Researcher: The target is a DUF4404 domain-containing protein from Chloroflexota.

Target sequence: MEKNELHDLLNQLHQEIKKTKEVDDKGLALLRDLEADIAALLDRSDETFEPVKSSVFKNMSDTIVHFEVTHPTLTDQVTKISDILSGAGI

Starting minibinder: MSDDDDDEIEIAFAKVLVAHILLKKKIKKIIKNDDDDDDDAIKILKSLLKSLKSAIRAFLNAIKKKKKKQ

This is the structural model for those sequences.
């Protein structure tokens, strides 16, 4: 059942990608800031890794909330695929 | 107008969203289960962070490439 559902969702995602609107300037800025935060986090420490520090998690949350507003159909489809992958232990 | 360039940008954006949502879910699960000192969980989390960073860089490069064609 889930194997067929995932296949259908991936086909739907492929079709939605072709309709995807351009990412707005705020979305680009959020992604640039998030990339910089991740790069800094990966450079700081290998022994005491705190990737869930509230500022990084907040920046990730703000970024996805923005895309839920600007690209709601695409974000919803990706969320459904992510739920299936998480249930399968990926 | 090149449809191939637009497809590259749109696919790269979808990959960013997938990596982003998977990473956010993994972080939330680690916090909820109090597994933050587990070596396997840390290793997976670093891998997902690297994947998200790489996906963001690829997307930003695709945007820059399109702007240079103007």
């Amino acid at each position: 059942m889930e194997k067929n559902e995932l296949h259908d969702l991936l086909n739907q995602l492929h079709q939605e990608i072709k309709k995807t609107k351009e990412v707005d300037d705020k979305g680009l800025a959020l992604l640039r800031d998030l990339e910089a935060d991740i790069a800094a986090l990966l450079d700081r420490s290998d022994e005491t890794f705190e990737p869930v520090k509230s500022s990084v998690f907040k920046n990730m949350s703000d970024t996805i909330v923005h895309f839920e507003v600007t690209h709601p159909t695409l974000t919803d489809q990706v969320t459904k695929i992510s739920d299936i992958l998480s249930g399968a232990g990926i | 107008m090149s449809d191939d360039d637009d497809d590259e940008i749109e696919i790269a954006f979808a990959k960013v969203l997938v990596a982003h949502i998977l990473l956010k879910k993994k972080i939330k699960k680690i916090i909820k289960n109090d597994d933050d000192d587990d070596d396997d969980a840390i290793k997976i989390l670093k891998s997902l962070l690297k994947s998200l960073k790489s996906a963001i860089r690829a997307f930003l490069n695709a945007i820059k490439k399109k702007k240079k064609k103007q």

Modeller: Every structure and effect on binding here comes from computation, not experiment.

Researcher: The first binder mutant is V18A, L22P and R57I. Val18 touches target Val78, Leu22 meets target Ser82 and Leu85, and Arg57 salt-bridges target Glu35. Does affinity stay intact?

Modeller: No, predicted affinity drops, and no reliable pose emerges. Proline may disrupt the binder's first helix, but the other changes could also contribute.

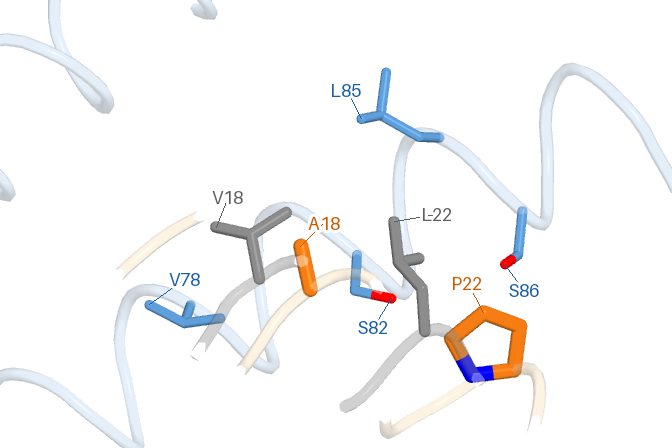
L22P and V18A near target Val78, Ser82 and Leu85, with old side chains gray, new ones orange and target residues blue. Only one of the repeated predictions is pictured each time, with dashes for its possible hydrogen bonds; some don't hold up in repeat predictions, and the text doesn't count them.

Researcher: Leu22 lies against target Leu85, Lys46 against target Phe49, and Ile56 against target Leu31, Leu34 and Glu35. Are L22V, K46R and I56M together beneficial, detrimental or neutral?

Modeller: Strongly detrimental in the prediction, with the binder's placement uncertain. Shorter valine or flexible methionine might fit these largely nonpolar patches poorly.

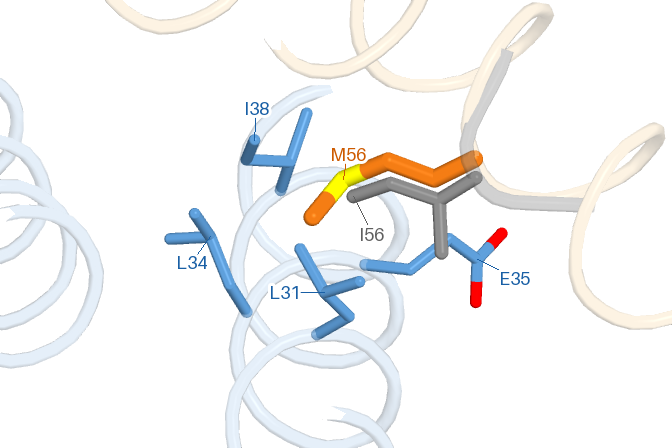
I56M beside target Leu31, Leu34 and Glu35.

Researcher: His20 contacts target Met60 and Thr63, hydrogen-bonding to the former's backbone, and Lys46 touches target Phe49. Would H20L with K46R make the complex more or less stable?

Modeller: Far more stable, as modelled, making this the best design so far. Leu20 packs against target Met60, Thr63 and Ile64, while Arg46 hydrogen-bonds to target Leu42's backbone. Leucine probably suits that greasy patch better than polar histidine, though either change could contribute.

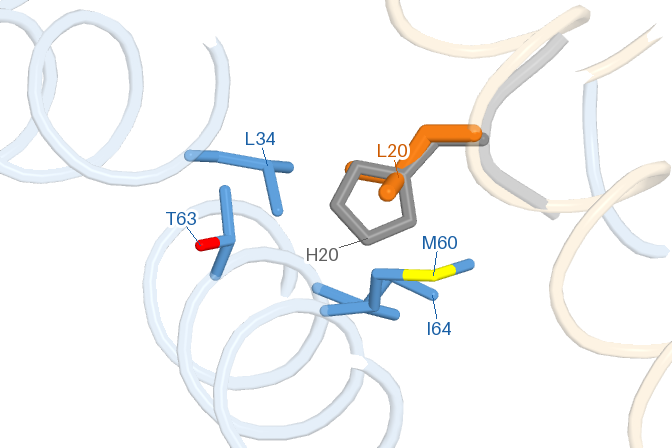
H20L among target Met60, Thr63 and Ile64.

Researcher: In that design, binder Ile31 touches target Lys53, and the binder's own Lys53 touches target Ile38 and Ala39. Is I31E with K53L enhancing, neutral or detrimental?

Modeller: Neutral for predicted affinity, so neither is kept. Glu31 shifts to target Val52, and Leu53 retains lysine's partners while adding target Glu35. Leucine plausibly substitutes for lysine's hydrocarbon stem.

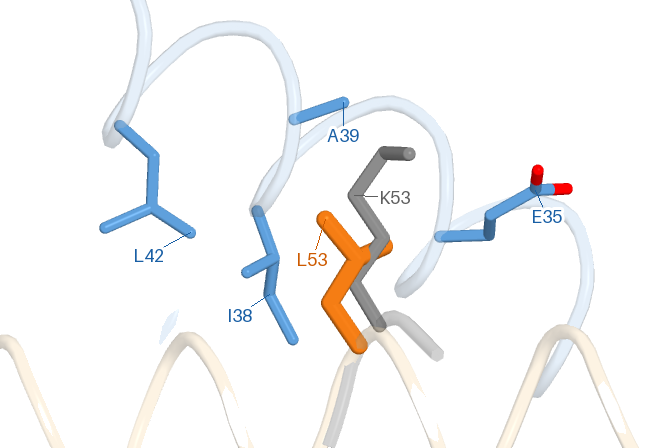
K53L near target Glu35, Ile38 and Ala39.

Researcher: Ile31 meets target Lys53, Arg46 bonds to target Leu42's backbone, and Leu52 rests on target Ile38. Do I31E, R46W and L52Y reduce binding?

Modeller: Yes, they reduce predicted binding. Glu31 salt-bridges target Lys53 and Trp46 reaches target residues including Leu41 and Thr48, but Tyr52 finds no steady partner, and binder Leu49 leaves target Leu41 and Leu42. The bulky rings may disturb existing packing.

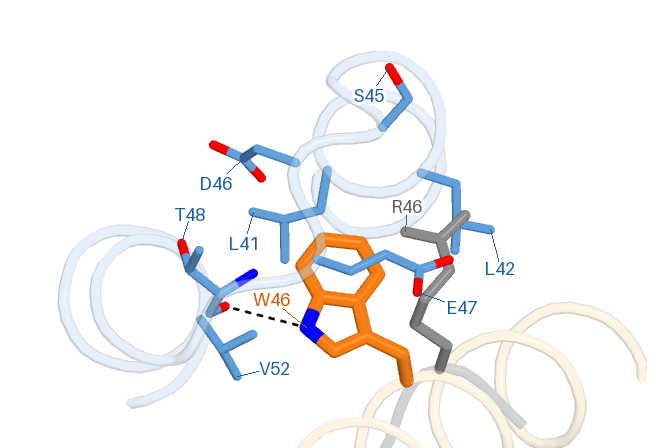
R46W beside target Leu41, Leu42 and Thr48.

Researcher: Val16 grazes target Leu31, Leu20 sits on the target's Met60 patch, and Arg57 pairs with target Glu35. With V16L, L20H and R57I, does the binder hold on differently?

Modeller: Yes, it is predicted to hold far less well, with no dependable pose. Restoring polar histidine and removing a salt bridge are both plausible causes.

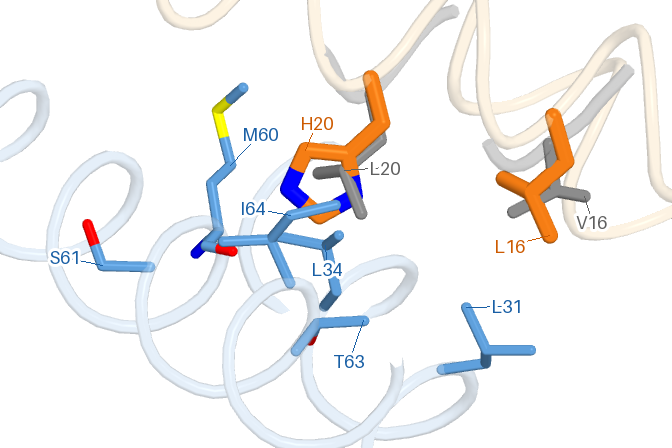
L20H and V16L near target Leu31, Met60 and Ile64.

Researcher: Leu20 contacts the target's Met60 patch, Leu52 target Ile38, and Phe59 target Val23, Leu28 and Leu31. Do L20V, L52T and F59M leave affinity intact?

Modeller: Yes, computed affinity is intact, though the changes are not adopted. Val20 touches target Leu34, Met60 and Ile64, Thr52 keeps target Ile38, and Met59 loses only target Leu28. A smaller aliphatic residue seems adequate at position 20.

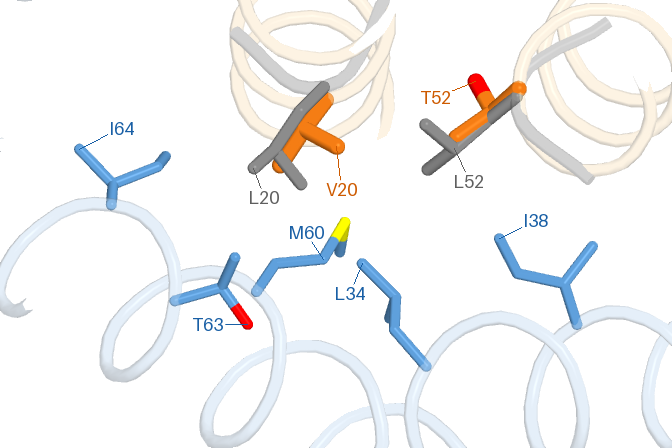
L20V and L52T near target Ile38, Met60 and Ile64.

Researcher: Leu52 leans on target Ile38, and Ile56 on target Leu31, Leu34 and Glu35. Which label fits L52V with I56Y: beneficial, detrimental or neutral?

Modeller: Detrimental, by a large predicted margin, and the new contacts are uncertain. Position 52 tolerates threonine, which is valine's size, so suspicion falls on the bulky tyrosine.

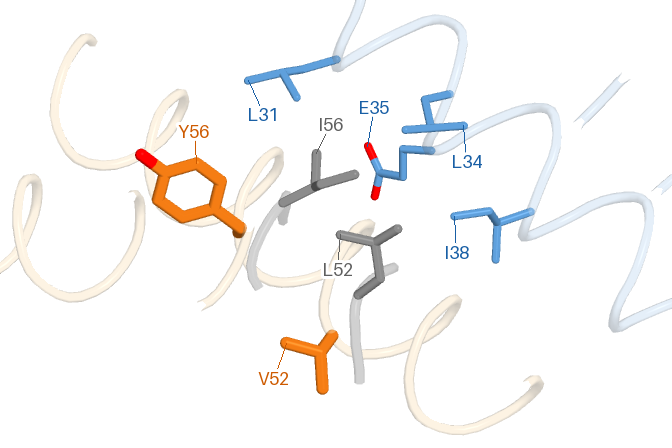
I56Y and L52V overlaid on the earlier pose, by target Leu31, Leu34 and Ile38.

Researcher: Ile21 touches target Ile64, Val78 and Thr79, and Ile56 the target's Leu31 patch. Would I21W with I56Q make the complex more or less stable?

Modeller: Much less stable in the prediction, without a trustworthy pose. Tryptophan may crowd its site, while glutamine would put a polar amide against leucines.

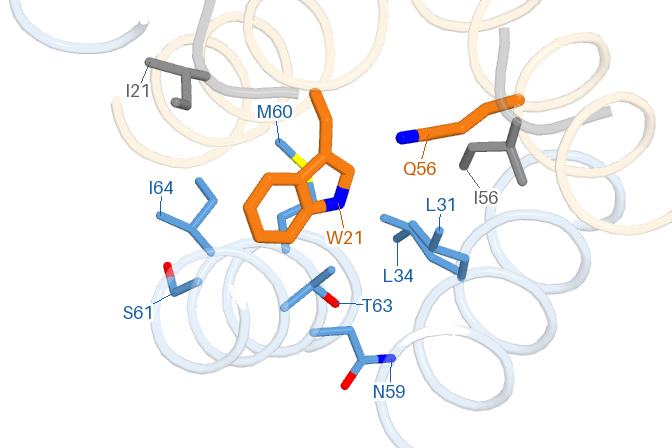
I21W and I56Q overlaid on the earlier pose, by target Leu31, Leu34 and Ile64.

Researcher: Ile31 meets target Lys53, and Ile56 covers target Leu31 and Leu34. How would you classify I31L with I56Q?

Modeller: Severely detrimental to predicted affinity, with no settled pose. I31L is conservative, so I56Q, shared with the previous mutant, is the likelier cause.

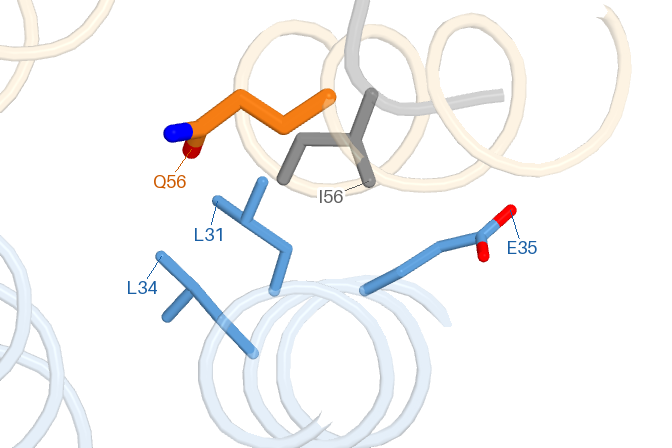
I56Q overlaid on the earlier pose, by target Leu31, Leu34 and Glu35.

Researcher: Phe13 nestles among target Thr20, Val23, Phe67, His71 and Leu74. Lys24 and Lys28 touch target Phe57, with Lys24 also on target Ile64. Do F13L, K24M and K28E reduce binding?

Modeller: Yes, predicted binding falls sharply, and the arrangement is unclear. Leucine may underfill the ring's pocket, or Glu28 may be repelled by this acidic target.

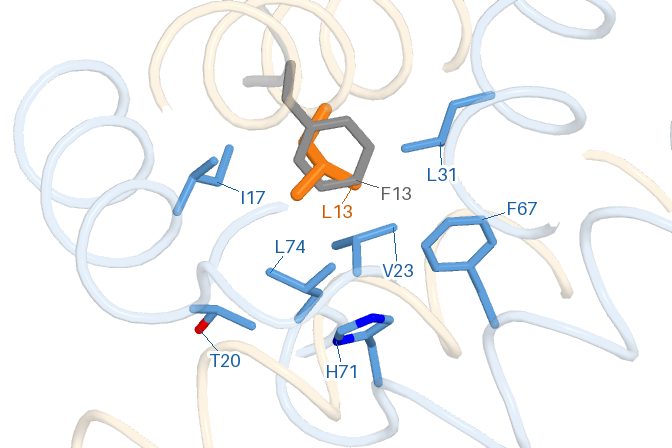
F13L among target Val23, Phe67, His71 and Leu74.

Researcher: Leu17 contacts target Phe67, Leu74 and Val78, and Leu60 contacts target Arg32. Does the binder hold on differently with L17I and L60G?

Modeller: Yes, its modelled hold is far weaker, and it cannot be placed reliably. Glycine could loosen the second helix, and isoleucine's branching could spoil leucine's fit.

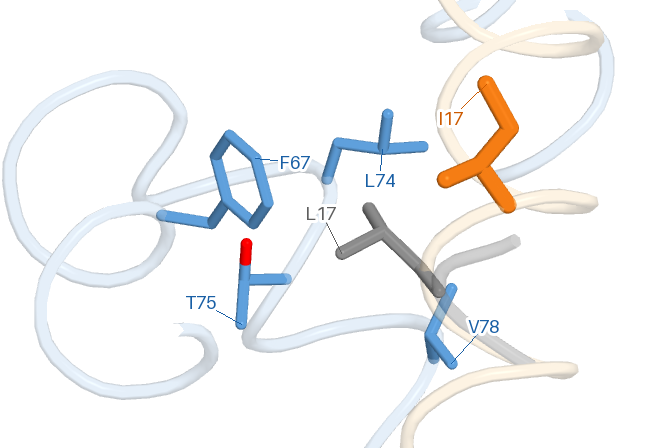
L17I overlaid on the earlier pose, by target Phe67, Leu74 and Val78.

Researcher: Val18 touches target Val78, and Arg46 bonds to target Leu42's backbone. Do V18I and R46T leave affinity intact?

Modeller: Yes, predicted affinity is about the same, and neither is kept. Ile18 still meets target Val78, while Thr46 only brushes target Leu42 and Phe49. Arginine's hydrogen bond seems dispensable, which hints that H20L matters more in the earlier gain.

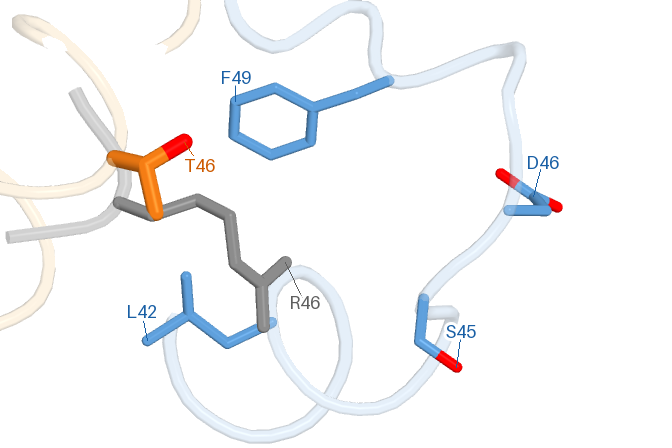
R46T near target Leu42 and Phe49.

Researcher: Phe13 occupies the pocket around target Phe67 and Leu74, and Ile27 touches target Val52, Phe57 and Met60. Is F13H with I27L beneficial, detrimental or neutral?

Modeller: Heavily detrimental, as predicted, with the pose left in doubt. Histidine's smaller, polar ring may suit this mostly nonpolar pocket poorly. Both mutants that replace Phe13 fare badly, though neither isolates it.

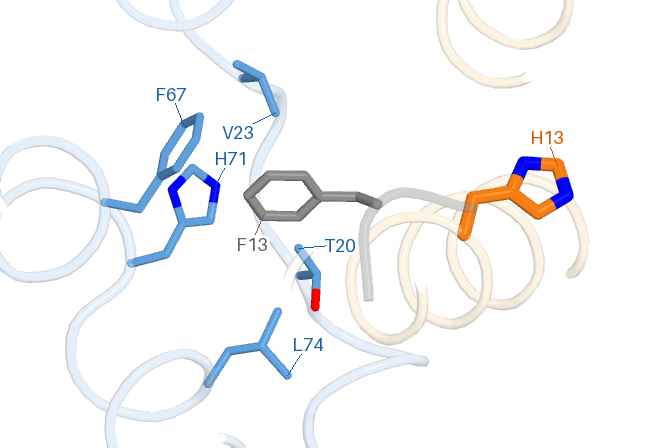
F13H overlaid on the earlier pose, by target Val23, Phe67, His71 and Leu74.

Researcher: Leu45 lies on target Phe49 and Val52, and Ile56 on target Leu31, Leu34 and Glu35. Would L45K with I56V make the complex more or less stable?

Modeller: Less stable, as computed. Lys45 loses target Val52 and Val56 loses target Leu34. Backbone hydrogen bonds appear elsewhere, but apparently cannot offset the thinner hydrophobic packing.

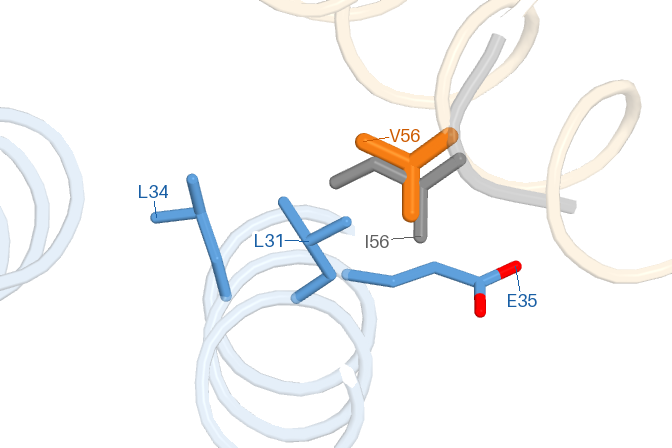
I56V beside target Leu31, Leu34 and Glu35.

Researcher: On the binder's first helix, Glu10 touches target Ile17 and Thr20, and Val18 touches target Val78. Is E10N with V18L enhancing, neutral or detrimental?

Modeller: Enhancing in the prediction, so this becomes the best design so far. Asn10 keeps both partners and hydrogen-bonds to target Ile17's backbone, while Leu18 extends beyond target Val78 to Ser82 and Leu85. The amide's ability to donate a hydrogen bond, leucine's longer reach, or both may explain the gain.

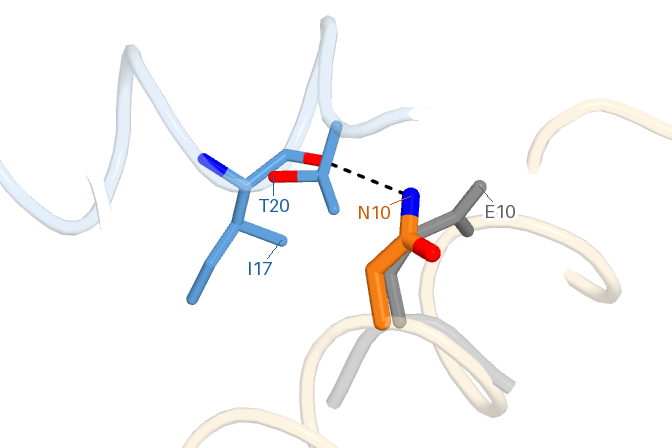
E10N beside target Ile17 and Thr20.

Researcher: Leu23 rests on target Met60, and binder Lys53 on target Ile38 and Ala39. Do L23F and K53L reduce binding?

Modeller: No, predicted binding holds, but neither is carried forward. Phe23 stays on target Met60, and Leu53 adds target Glu35 and Leu42. Losses elsewhere, such as Ile56 parting from target Leu34, may cancel any benefit.

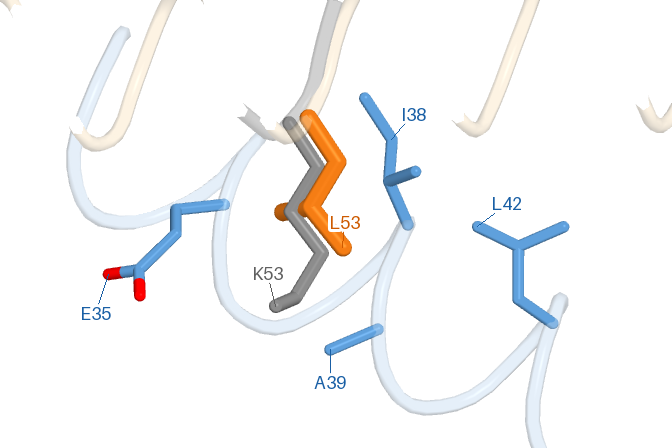
K53L near target Glu35, Ile38, Ala39 and Leu42.

Researcher: Leu20 touches target Met60, Thr63 and Ile64, and Leu23 also meets target Met60. With L20F and L23F, does the binder hold on differently?

Modeller: Yes, its modelled hold weakens. Phe20 trades target Ile64 for Leu34, Phe23 adds target Phe57, and binder Lys24 loses target Phe57 and Ile64. Phe23 is tolerated in the previous mutant, so crowding from Phe20, or from both rings together, seems likelier.

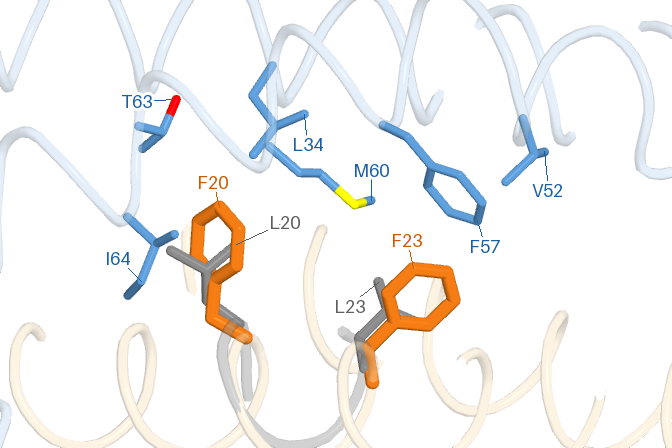
L20F and L23F near target Leu34, Phe57, Met60 and Ile64.

Researcher: Leu22 contacts target Ser82 and Leu85, Lys24 lies along target Phe57, Met60 and Ile64, and Leu45 touches target Phe49. Do L22Y, K24V and L45M leave affinity intact?

Modeller: Predicted affinity actually increases, and all three are kept. Tyr22 lies on target Leu85 and Ser86, Val24 keeps lysine's partners, and Met45 adds target Pro51. Valine may suit that nonpolar patch better than charged lysine, but the three contributions cannot be separated.

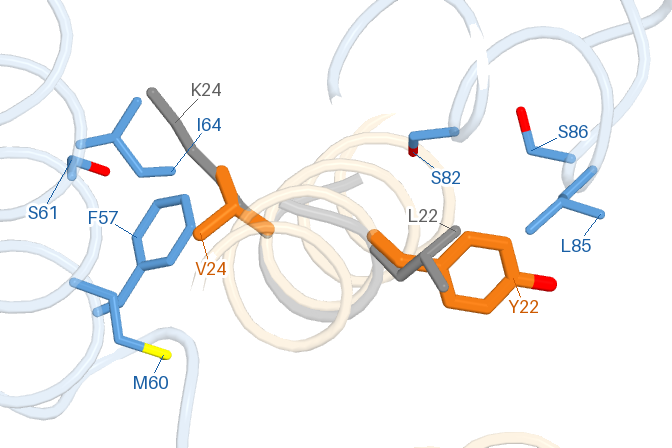
K24V and L22Y near target Phe57, Met60, Ile64, Leu85 and Ser86.

Researcher: Which design is best overall?

Modeller: That last one, carrying E10N, V18L, H20L, L22Y, K24V, L45M and K46R. It is predicted to bind far better than the start, with a confidently modelled interface.

Final design: MSDDDDDEINIAFAKVLLALIYLVKKIKKIIKNDDDDDDDAIKIMRSLLKSLKSAIRAFLNAIKKKKKKQ

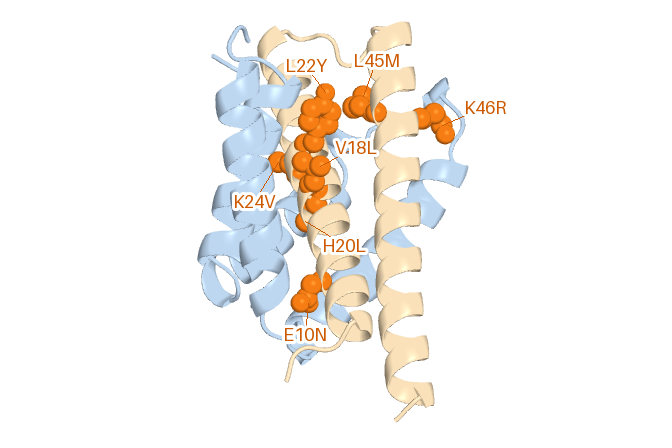
The final complex, with the target pale blue, the binder pale orange and side chains that differ from the start as orange spheres.

Researcher: What does this target want from a binder?

Modeller: The predictions favor two helices presenting a closely fitted hydrophobic face, though every mutant combines changes, so individual preferences are inferred. On the first helix, they favor Phe13 and Leu17 against target Phe67 and Leu74, and aliphatic residues at 20, 21 and 24 around target Met60 and Ile64. Leu18 and Tyr22 extend that face to target Leu85.

On the second helix, they favor Ile56 against target Leu31 and Leu34, since every mutant replacing it fares worse, and a nonpolar residue at 45 against target Phe49. Polar contacts border this core: Asn10 bonds to the target's backbone, while Lys25, Arg46 and Arg57 pair with target Asp83, Asp46 and Glu35, respectively. Binder positions 31, 46 and 53 appear more forgiving.

The predictions argue against polar residues at binder positions 13, 20 and 56, bulky rings at 20, 21, 52 and 56, and proline or glycine within the helices.